Q: This site features a cysteine, the first in a Cys-x-x-Cys motif. The target is a bacterial thioredoxin-like fold domain-containing protein, and the binder is a 93-residue minibinder.

Target: MAATRKIEVFSAGCAVCEDTIALINKIACPSCEVEILDMHKPEVSKKAKRYGIRSVPAVVVDGKLADCCAGRGPDEAALRAAGLGRPL

Starting binder: SPKAEVIIPELDFKRIYAIVREVAREEFGLRPSKRSPGPSIVILDIGEDGLPEKFLFYSEVEDKKGRKRIVRVVARRRKDGSLLIDIELLPPN

Predicted structure:
Amino acid sequence: MAATRKIEVFSAGCAVCEDTIALINKIACPSCEVEILDMHKPEVSKKAKRYGIRSVPAVVVDGKLADCCAGRGPDEAALRAAGLGRPL
Amino acid sequence: SPKAEVIIPELDFKRIYAIVREVAREEFGLRPSKRSPGPSIVILDIGEDGLPEKFLFYSEVEDKKGRKRIVRVVARRRKDGSLLIDIELLPPN
């Protein structure tokens, strides 16, 4: 098993993006490694396109796009279902 | 509906949000929030080269009576890499 859970948050710096980051930091456990990816960078936008991301905020957990944010604000239950807050 | 167009030389989300706040205040006479008004999902159309070609978001603002109004923002990347930003104050609900 991996020692950490990798959390990637795709952000355009919007209010909902900031709310999502705040929620993730609130519920993340010590096993979580959170990285904020700024969409103005071409390499980040390219990665977002590979994940099929069409809106931000968007959250990817260990390479899998989470169902937290699907064109709306953050969903804590969906993030927890994806593994946030569960120690490894 | 009141509208404004702004061109910036390159993609800069924070600059776009600041421009929208300024237009709302100076052109529309409204009181935007100090950050991107929420809830504000940014919808993206990412091109084949991985660069955003078009994106859309909504900003909440207030009139002088404290009533909520919505500004729609559409940004399109032009051929030369600059962005054309269309800002429209939507009719009251």

How do they meet?

A: That cysteine, target Cys14, lies against binder Tyr17 and Val42, while binder Val42 and Leu44 form backbone hydrogen bonds with target Val56 and Arg54. All structures and binding effects here are computed, not measured. Each trial is compared with the reference, the best design so far.

Q: Binder Phe13, in the first helix, rests against target Ala12, Met39 and His40. How does F13L affect predicted binding?

A: Very negatively. No reliable bound arrangement emerges. Leucine is still hydrophobic, but probably cannot cover this patch as the broad ring does.

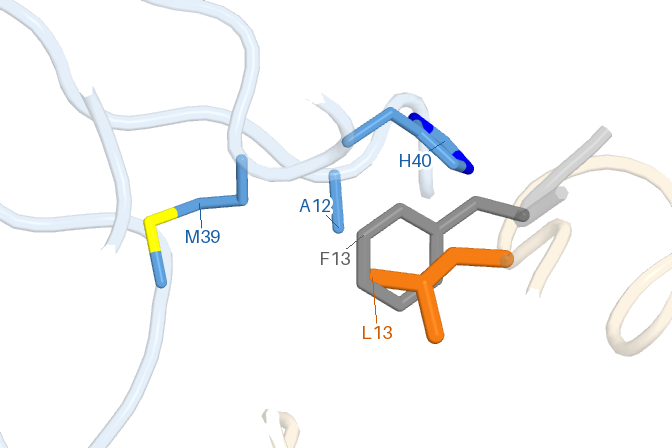
F13L near target Ala12, Met39 and His40, with the old side chain gray, the new one orange and target residues blue. Only one of the repeated predictions is pictured each time, with dashes for its possible hydrogen bonds; the text counts only contacts that most of the models share.

Q: Binder Ile41 touches target Val16 and Gly71, binder Val42 touches target Ala12, Cys14 and Val56, and binder Gly50 grazes the target helix around Ser45. What affinity change is expected from I41M, V42G and G50S together?

A: A large decrease, leaving the binder's placement uncertain. Glycine at 42 may remove packing and loosen the backbone pairing, but no single substitution can be blamed.

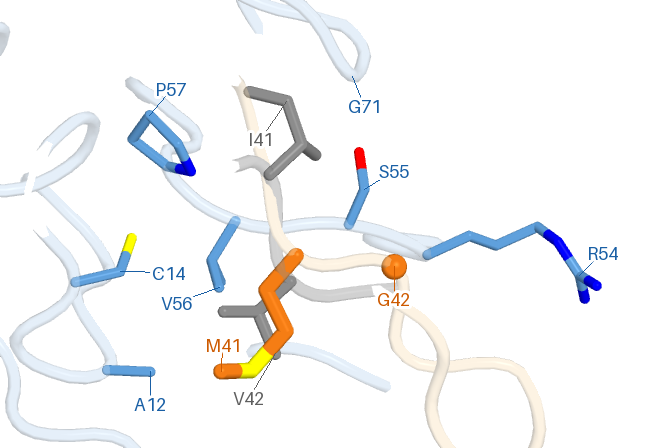
I41M and V42G near target Cys14, Val56 and Gly71.

Q: Binder Leu11 sits in a loop against target His40. Should the L11H variant bind worse than the reference?

A: Yes, it is predicted to bind worse. Its contacts cannot be assigned with confidence, though the more polar histidine may be a poorer packing partner.

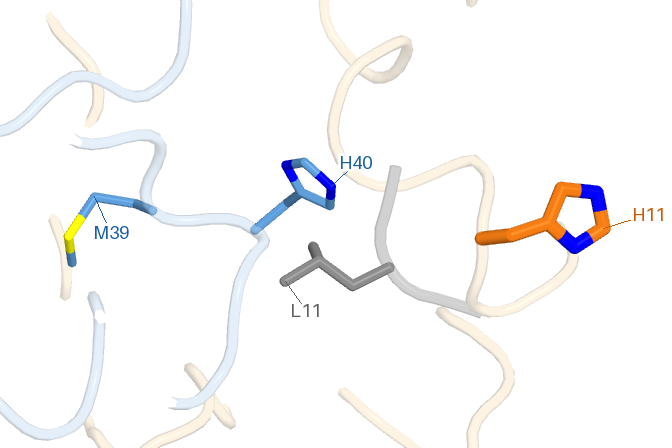
L11H overlaid on the reference pose, near target Met39 and His40.

Q: Back at binder Phe13 and its target patch of Ala12, Met39 and His40, could F13I weaken the interaction?

A: Yes, it is expected to weaken it greatly, again without a dependable pose. Both aliphatic replacements fare badly, suggesting that the ring's size and shape matter.

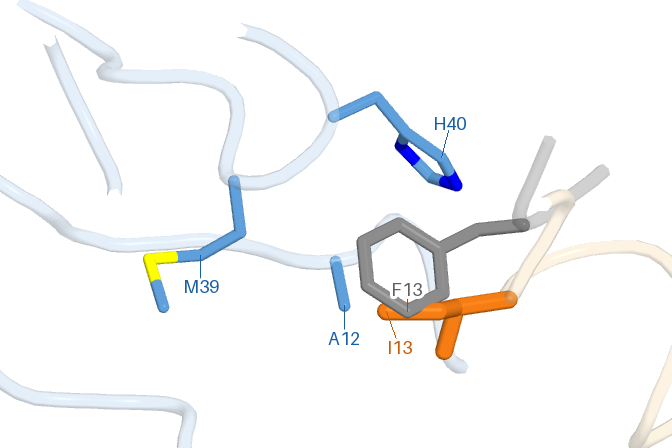
F13I beside target Ala12, Met39 and His40.

Q: Binder Ile41 lies in a loop against target Val16 and Gly71. Does I41E compromise recognition?

A: No, predicted recognition improves, and this becomes the reference. Binder Glu41 hydrogen-bonds to target Ser55 and the Gly71 backbone, and binder Leu44 gains contact with that serine. This fairly polar spot may suit a branched hydrophobic residue poorly, so losing isoleucine could matter more than the new bonds.

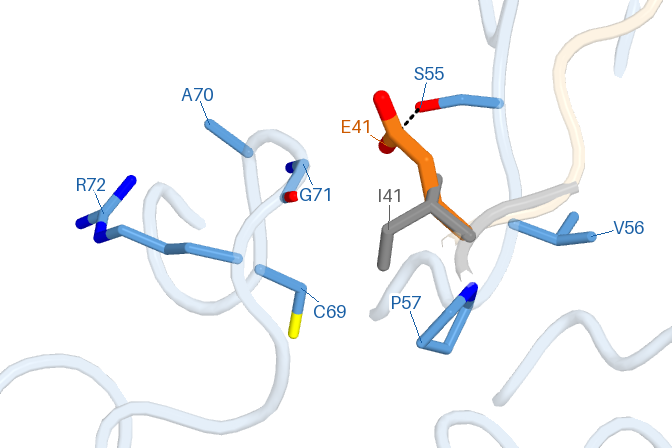
I41E near target Ser55, Val56 and Gly71.

Q: Binder Leu44, on the second strand, pairs with the backbone of target Arg54 and touches target Ser55 and Val56. What does L44E do to modelled binding?

A: It harms it severely, and no convincing complex forms. A carboxylate probably pays heavily for shedding water beside the target's valine.

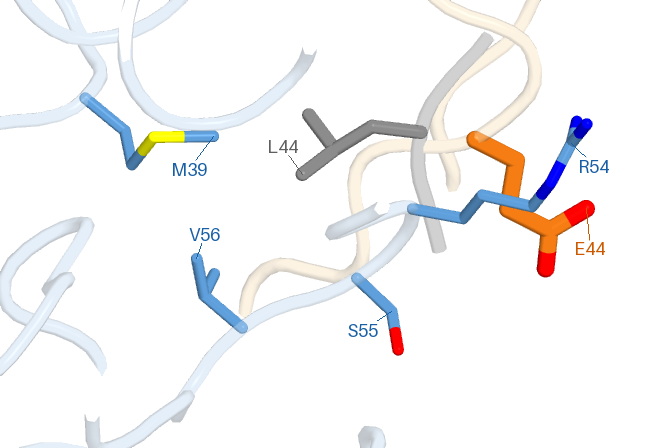
L44E among target Met39, Arg54, Ser55 and Val56.

Q: Binder Phe13 covers target Ala12, Met39 and His40, binder Arg35 touches target Ala15 and pairs with Asp19, and binder Glu41 bonds to target Ser55 and Gly71. What is the expected affinity change with F13Y, R35V and E41Q?

A: A decrease. Binder Tyr13 keeps only target His40, and binder Val35 has no lasting contact. Binder Gln41 bonds to target Gly71 but no longer to Ser55. Reduced packing or the missing salt bridge could contribute, but their effects are not separated.

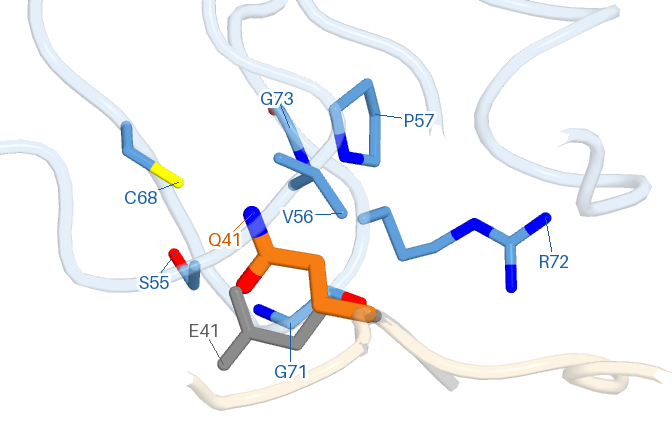
E41Q near target Ser55, Val56, Gly71 and Arg72.

Q: Binder Pro37, in a loop, touches target Cys14 and makes a backbone hydrogen bond with target Ala15. Should P37R bind worse than the reference?

A: No, the prediction is about the same, so it is not kept. Binder Arg37 forms a salt bridge with target Asp19 while binder Arg35 loses its own, and binder Pro39 takes over the backbone bond. The trades plausibly cancel.

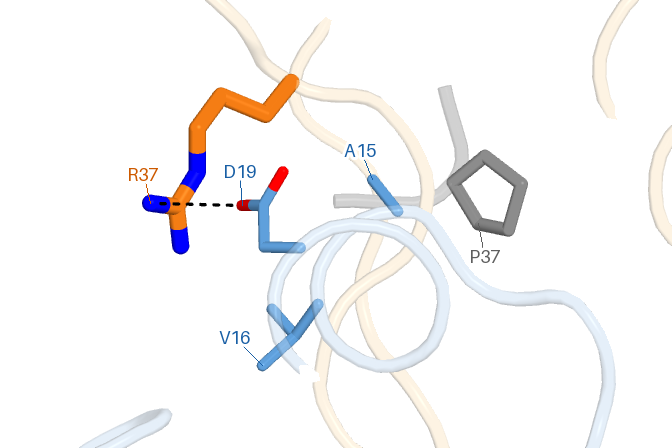
P37R near target Ala15, Val16 and Asp19, with the old binder overlaid on the new pose.

Q: Binder Ser40, in the same loop, only brushes target Cys14 and Val16. Could S40T weaken the interaction?

A: Unlikely; it is expected to stay similar, and serine stays. Threonine merely skims target Val16, so its extra methyl seems to find little to do.

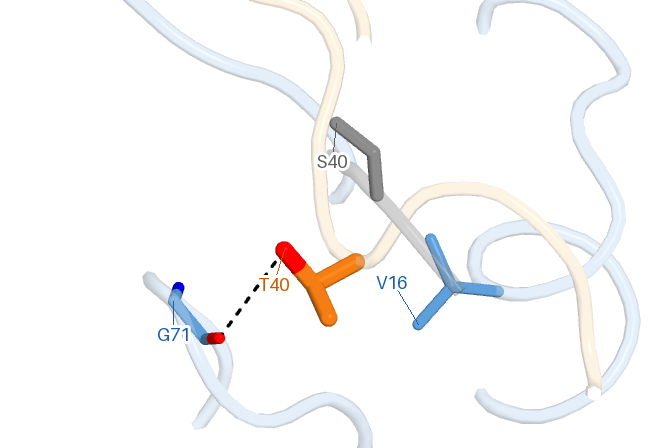
S40T near target Val16 and Gly71.

Q: Binder Pro52 is a loop residue resting on target Ser45. Does P52I compromise recognition?

A: No, modelled recognition improves, and P52I joins I41E in the reference. Isoleucine touches the same serine, so the contacts alone do not explain the gain. A larger nonpolar side chain may fit this surface better.

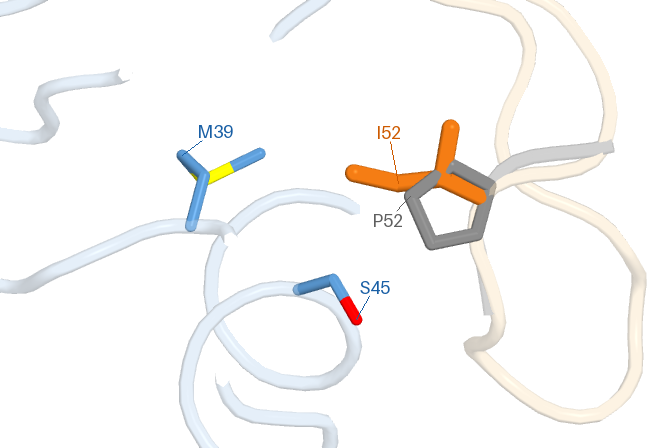
P52I beside target Met39 and Ser45.

Q: Binder Glu41 hydrogen-bonds to target Ser55 and Gly71. How is predicted binding affected by E41A?

A: It isn't, really, and glutamate stays. Alanine loses those bonds and makes only glancing contacts, while binder Leu44 gains packing against target Arg54. The bonds appear dispensable, supporting the idea that removing isoleucine is what helps.

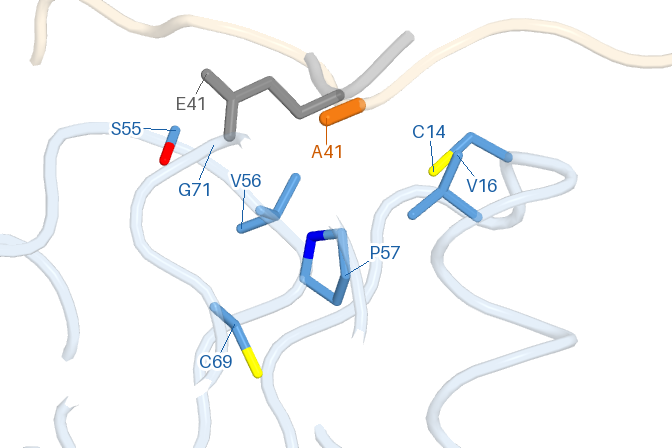
E41A near target Ser55, Val56, Pro57 and Gly71.

Q: Binder Ile52 lies against target Ser45. What affinity change is expected for I52T?

A: A large decrease, with no trustworthy pose. Threonine is branched like isoleucine but smaller and polar, which suggests that this position needs nonpolar bulk.

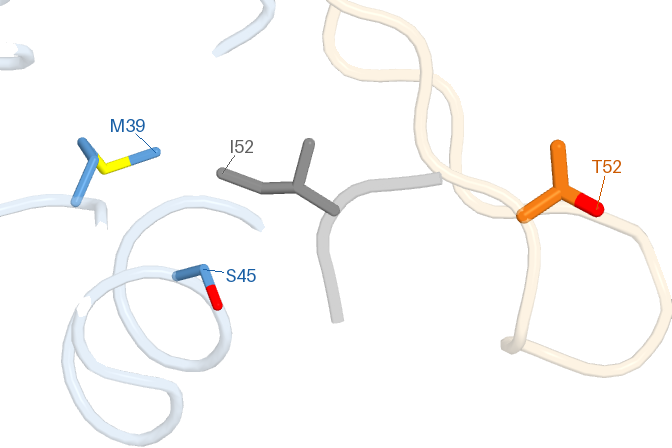
I52T overlaid on the reference pose, near target Met39 and Ser45.

Q: Binder Glu48, in a loop, scarcely reaches target Lys49. Should E48Q bind worse than the reference?

A: No, it is computed to bind about the same, and it is not adopted. Glutamine's contact is equally faint, so the charge probably contributes little.

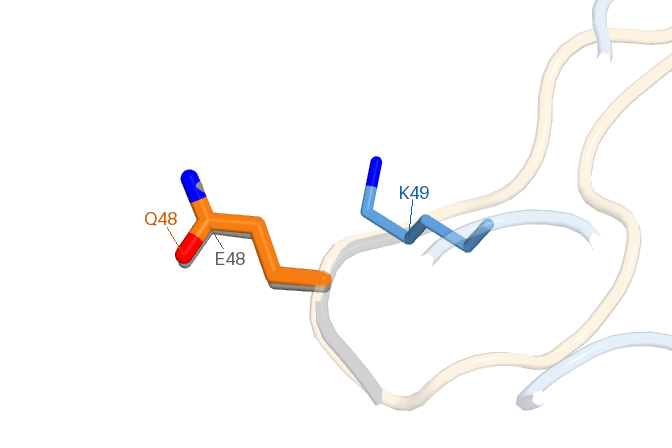
E48Q beside target Lys49.

Q: Binder Pro37 touches target Cys14, while binder Asp45 and Leu83, on the second and fifth strands, have no persistent target contact. Could P37R, D45F and L83R together weaken the interaction?

A: Unlikely; they are predicted to strengthen it, and all three enter the reference. Binder Arg37 touches target Ala15 and forms a salt bridge with target Asp19, and binder Leu44 gains target Met39. Binder Phe45 and Arg83 still make no regular contact. P37R alone is neutral on an earlier reference, so the contacts leave the source of the gain unresolved.

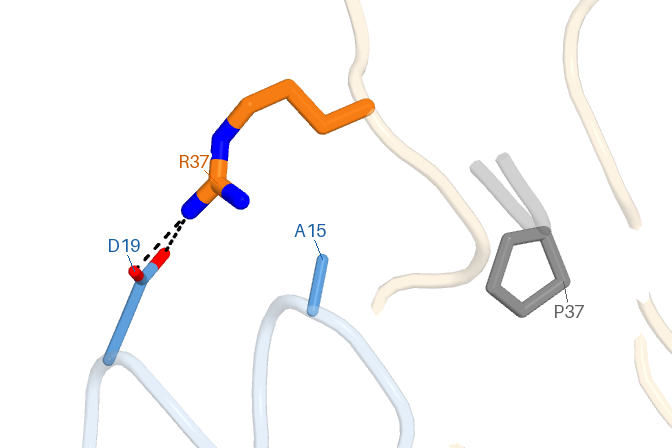
P37R near target Ala15 and Asp19, with the old binder overlaid on the new pose.

Q: Binder Pro39, in a loop, lightly brushes target Cys14 and Val16. Does P39L compromise recognition?

A: Yes, predicted recognition suffers. Leucine only grazes target Val16 and Arg72. Binder Arg37 switches its salt bridge to target Glu18, leaving target Asp19 to binder Arg35. Proline's rigidity may help hold this loop in a useful shape.

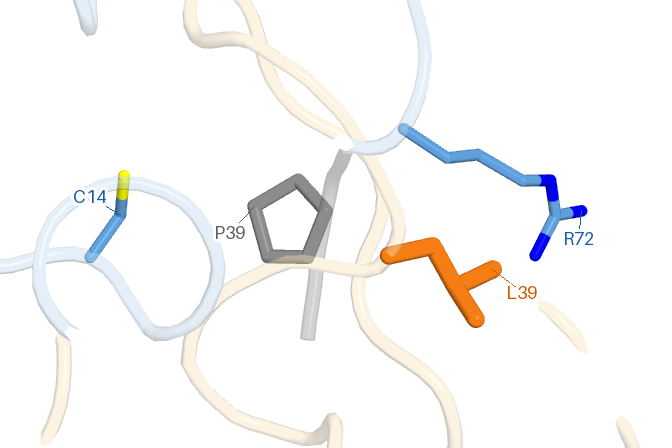
P39L near target Cys14 and Arg72.

Q: Binder Ile43, on the second strand, has only marginal contact with target Arg54 and Ser55. How does I43E affect modelled binding?

A: Negatively. Glutamate remains just as marginal and forms no salt bridge with the arginine, so the contacts offer no explanation. Isoleucine may simply support the strand better.

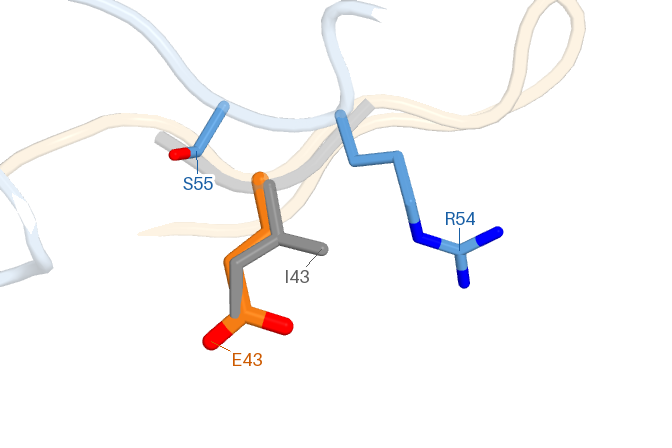
I43E beside target Arg54 and Ser55.

Q: Binder Leu44 now nestles against target Met39, Ser55 and Val56 while pairing with the backbone of target Arg54. What is the expected affinity change for L44Q?

A: A large decrease. Glutamine keeps the backbone bond and still touches target Met39 and Val56. The neighboring binder loop gains bonds to target Lys49 and loses one to target Lys46. As with glutamate, a polar group probably suits these nonpolar neighbors badly, even without a charge.

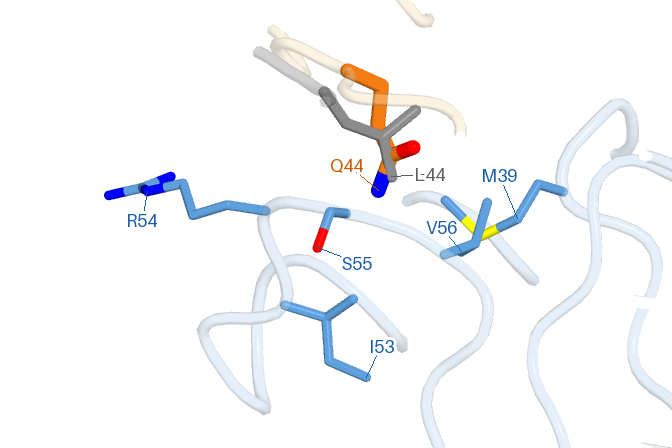
L44Q among target Met39, Arg54, Ser55 and Val56.

Q: Which design comes out best overall?

A: The one carrying P37R, I41E, D45F, P52I and L83R. It is predicted to bind far better than the start, with a confidently modelled interface.

Final binder: SPKAEVIIPELDFKRIYAIVREVAREEFGLRPSKRSRGPSEVILFIGEDGLIEKFLFYSEVEDKKGRKRIVRVVARRRKDGSRLIDIELLPPN

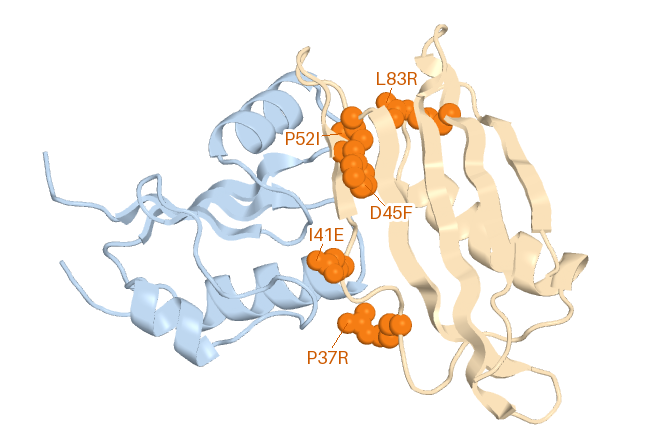
The final complex, with the target pale blue, the binder pale orange and side chains that differ from the start as orange spheres.

Q: What does this target want from a binder?

A: The predictions favor nonpolar side chains around target Met39: phenylalanine at binder position 13, leucine at 44 and isoleucine at 52, with binder Leu11 against target His40. The best design also keeps binder Val42 and Leu44 paired with the target backbone, and binder Tyr17, which no trial changes, against target Cys14.

At binder position 41, glutamate is favored over isoleucine, and alanine does about as well as glutamate. A binder arginine at 35 or 37 can pair with target Asp19, though its separate benefit is unproven. Conservative substitutions at binder positions 40 and 48 make little difference.

On the binder, the predictions argue against leucine or isoleucine at 13 and against polar residues at 44 or 52. Less strongly, they disfavor histidine at 11, leucine at 39 and glutamate at 43, the latter two showing that a residue can matter while hardly touching the target.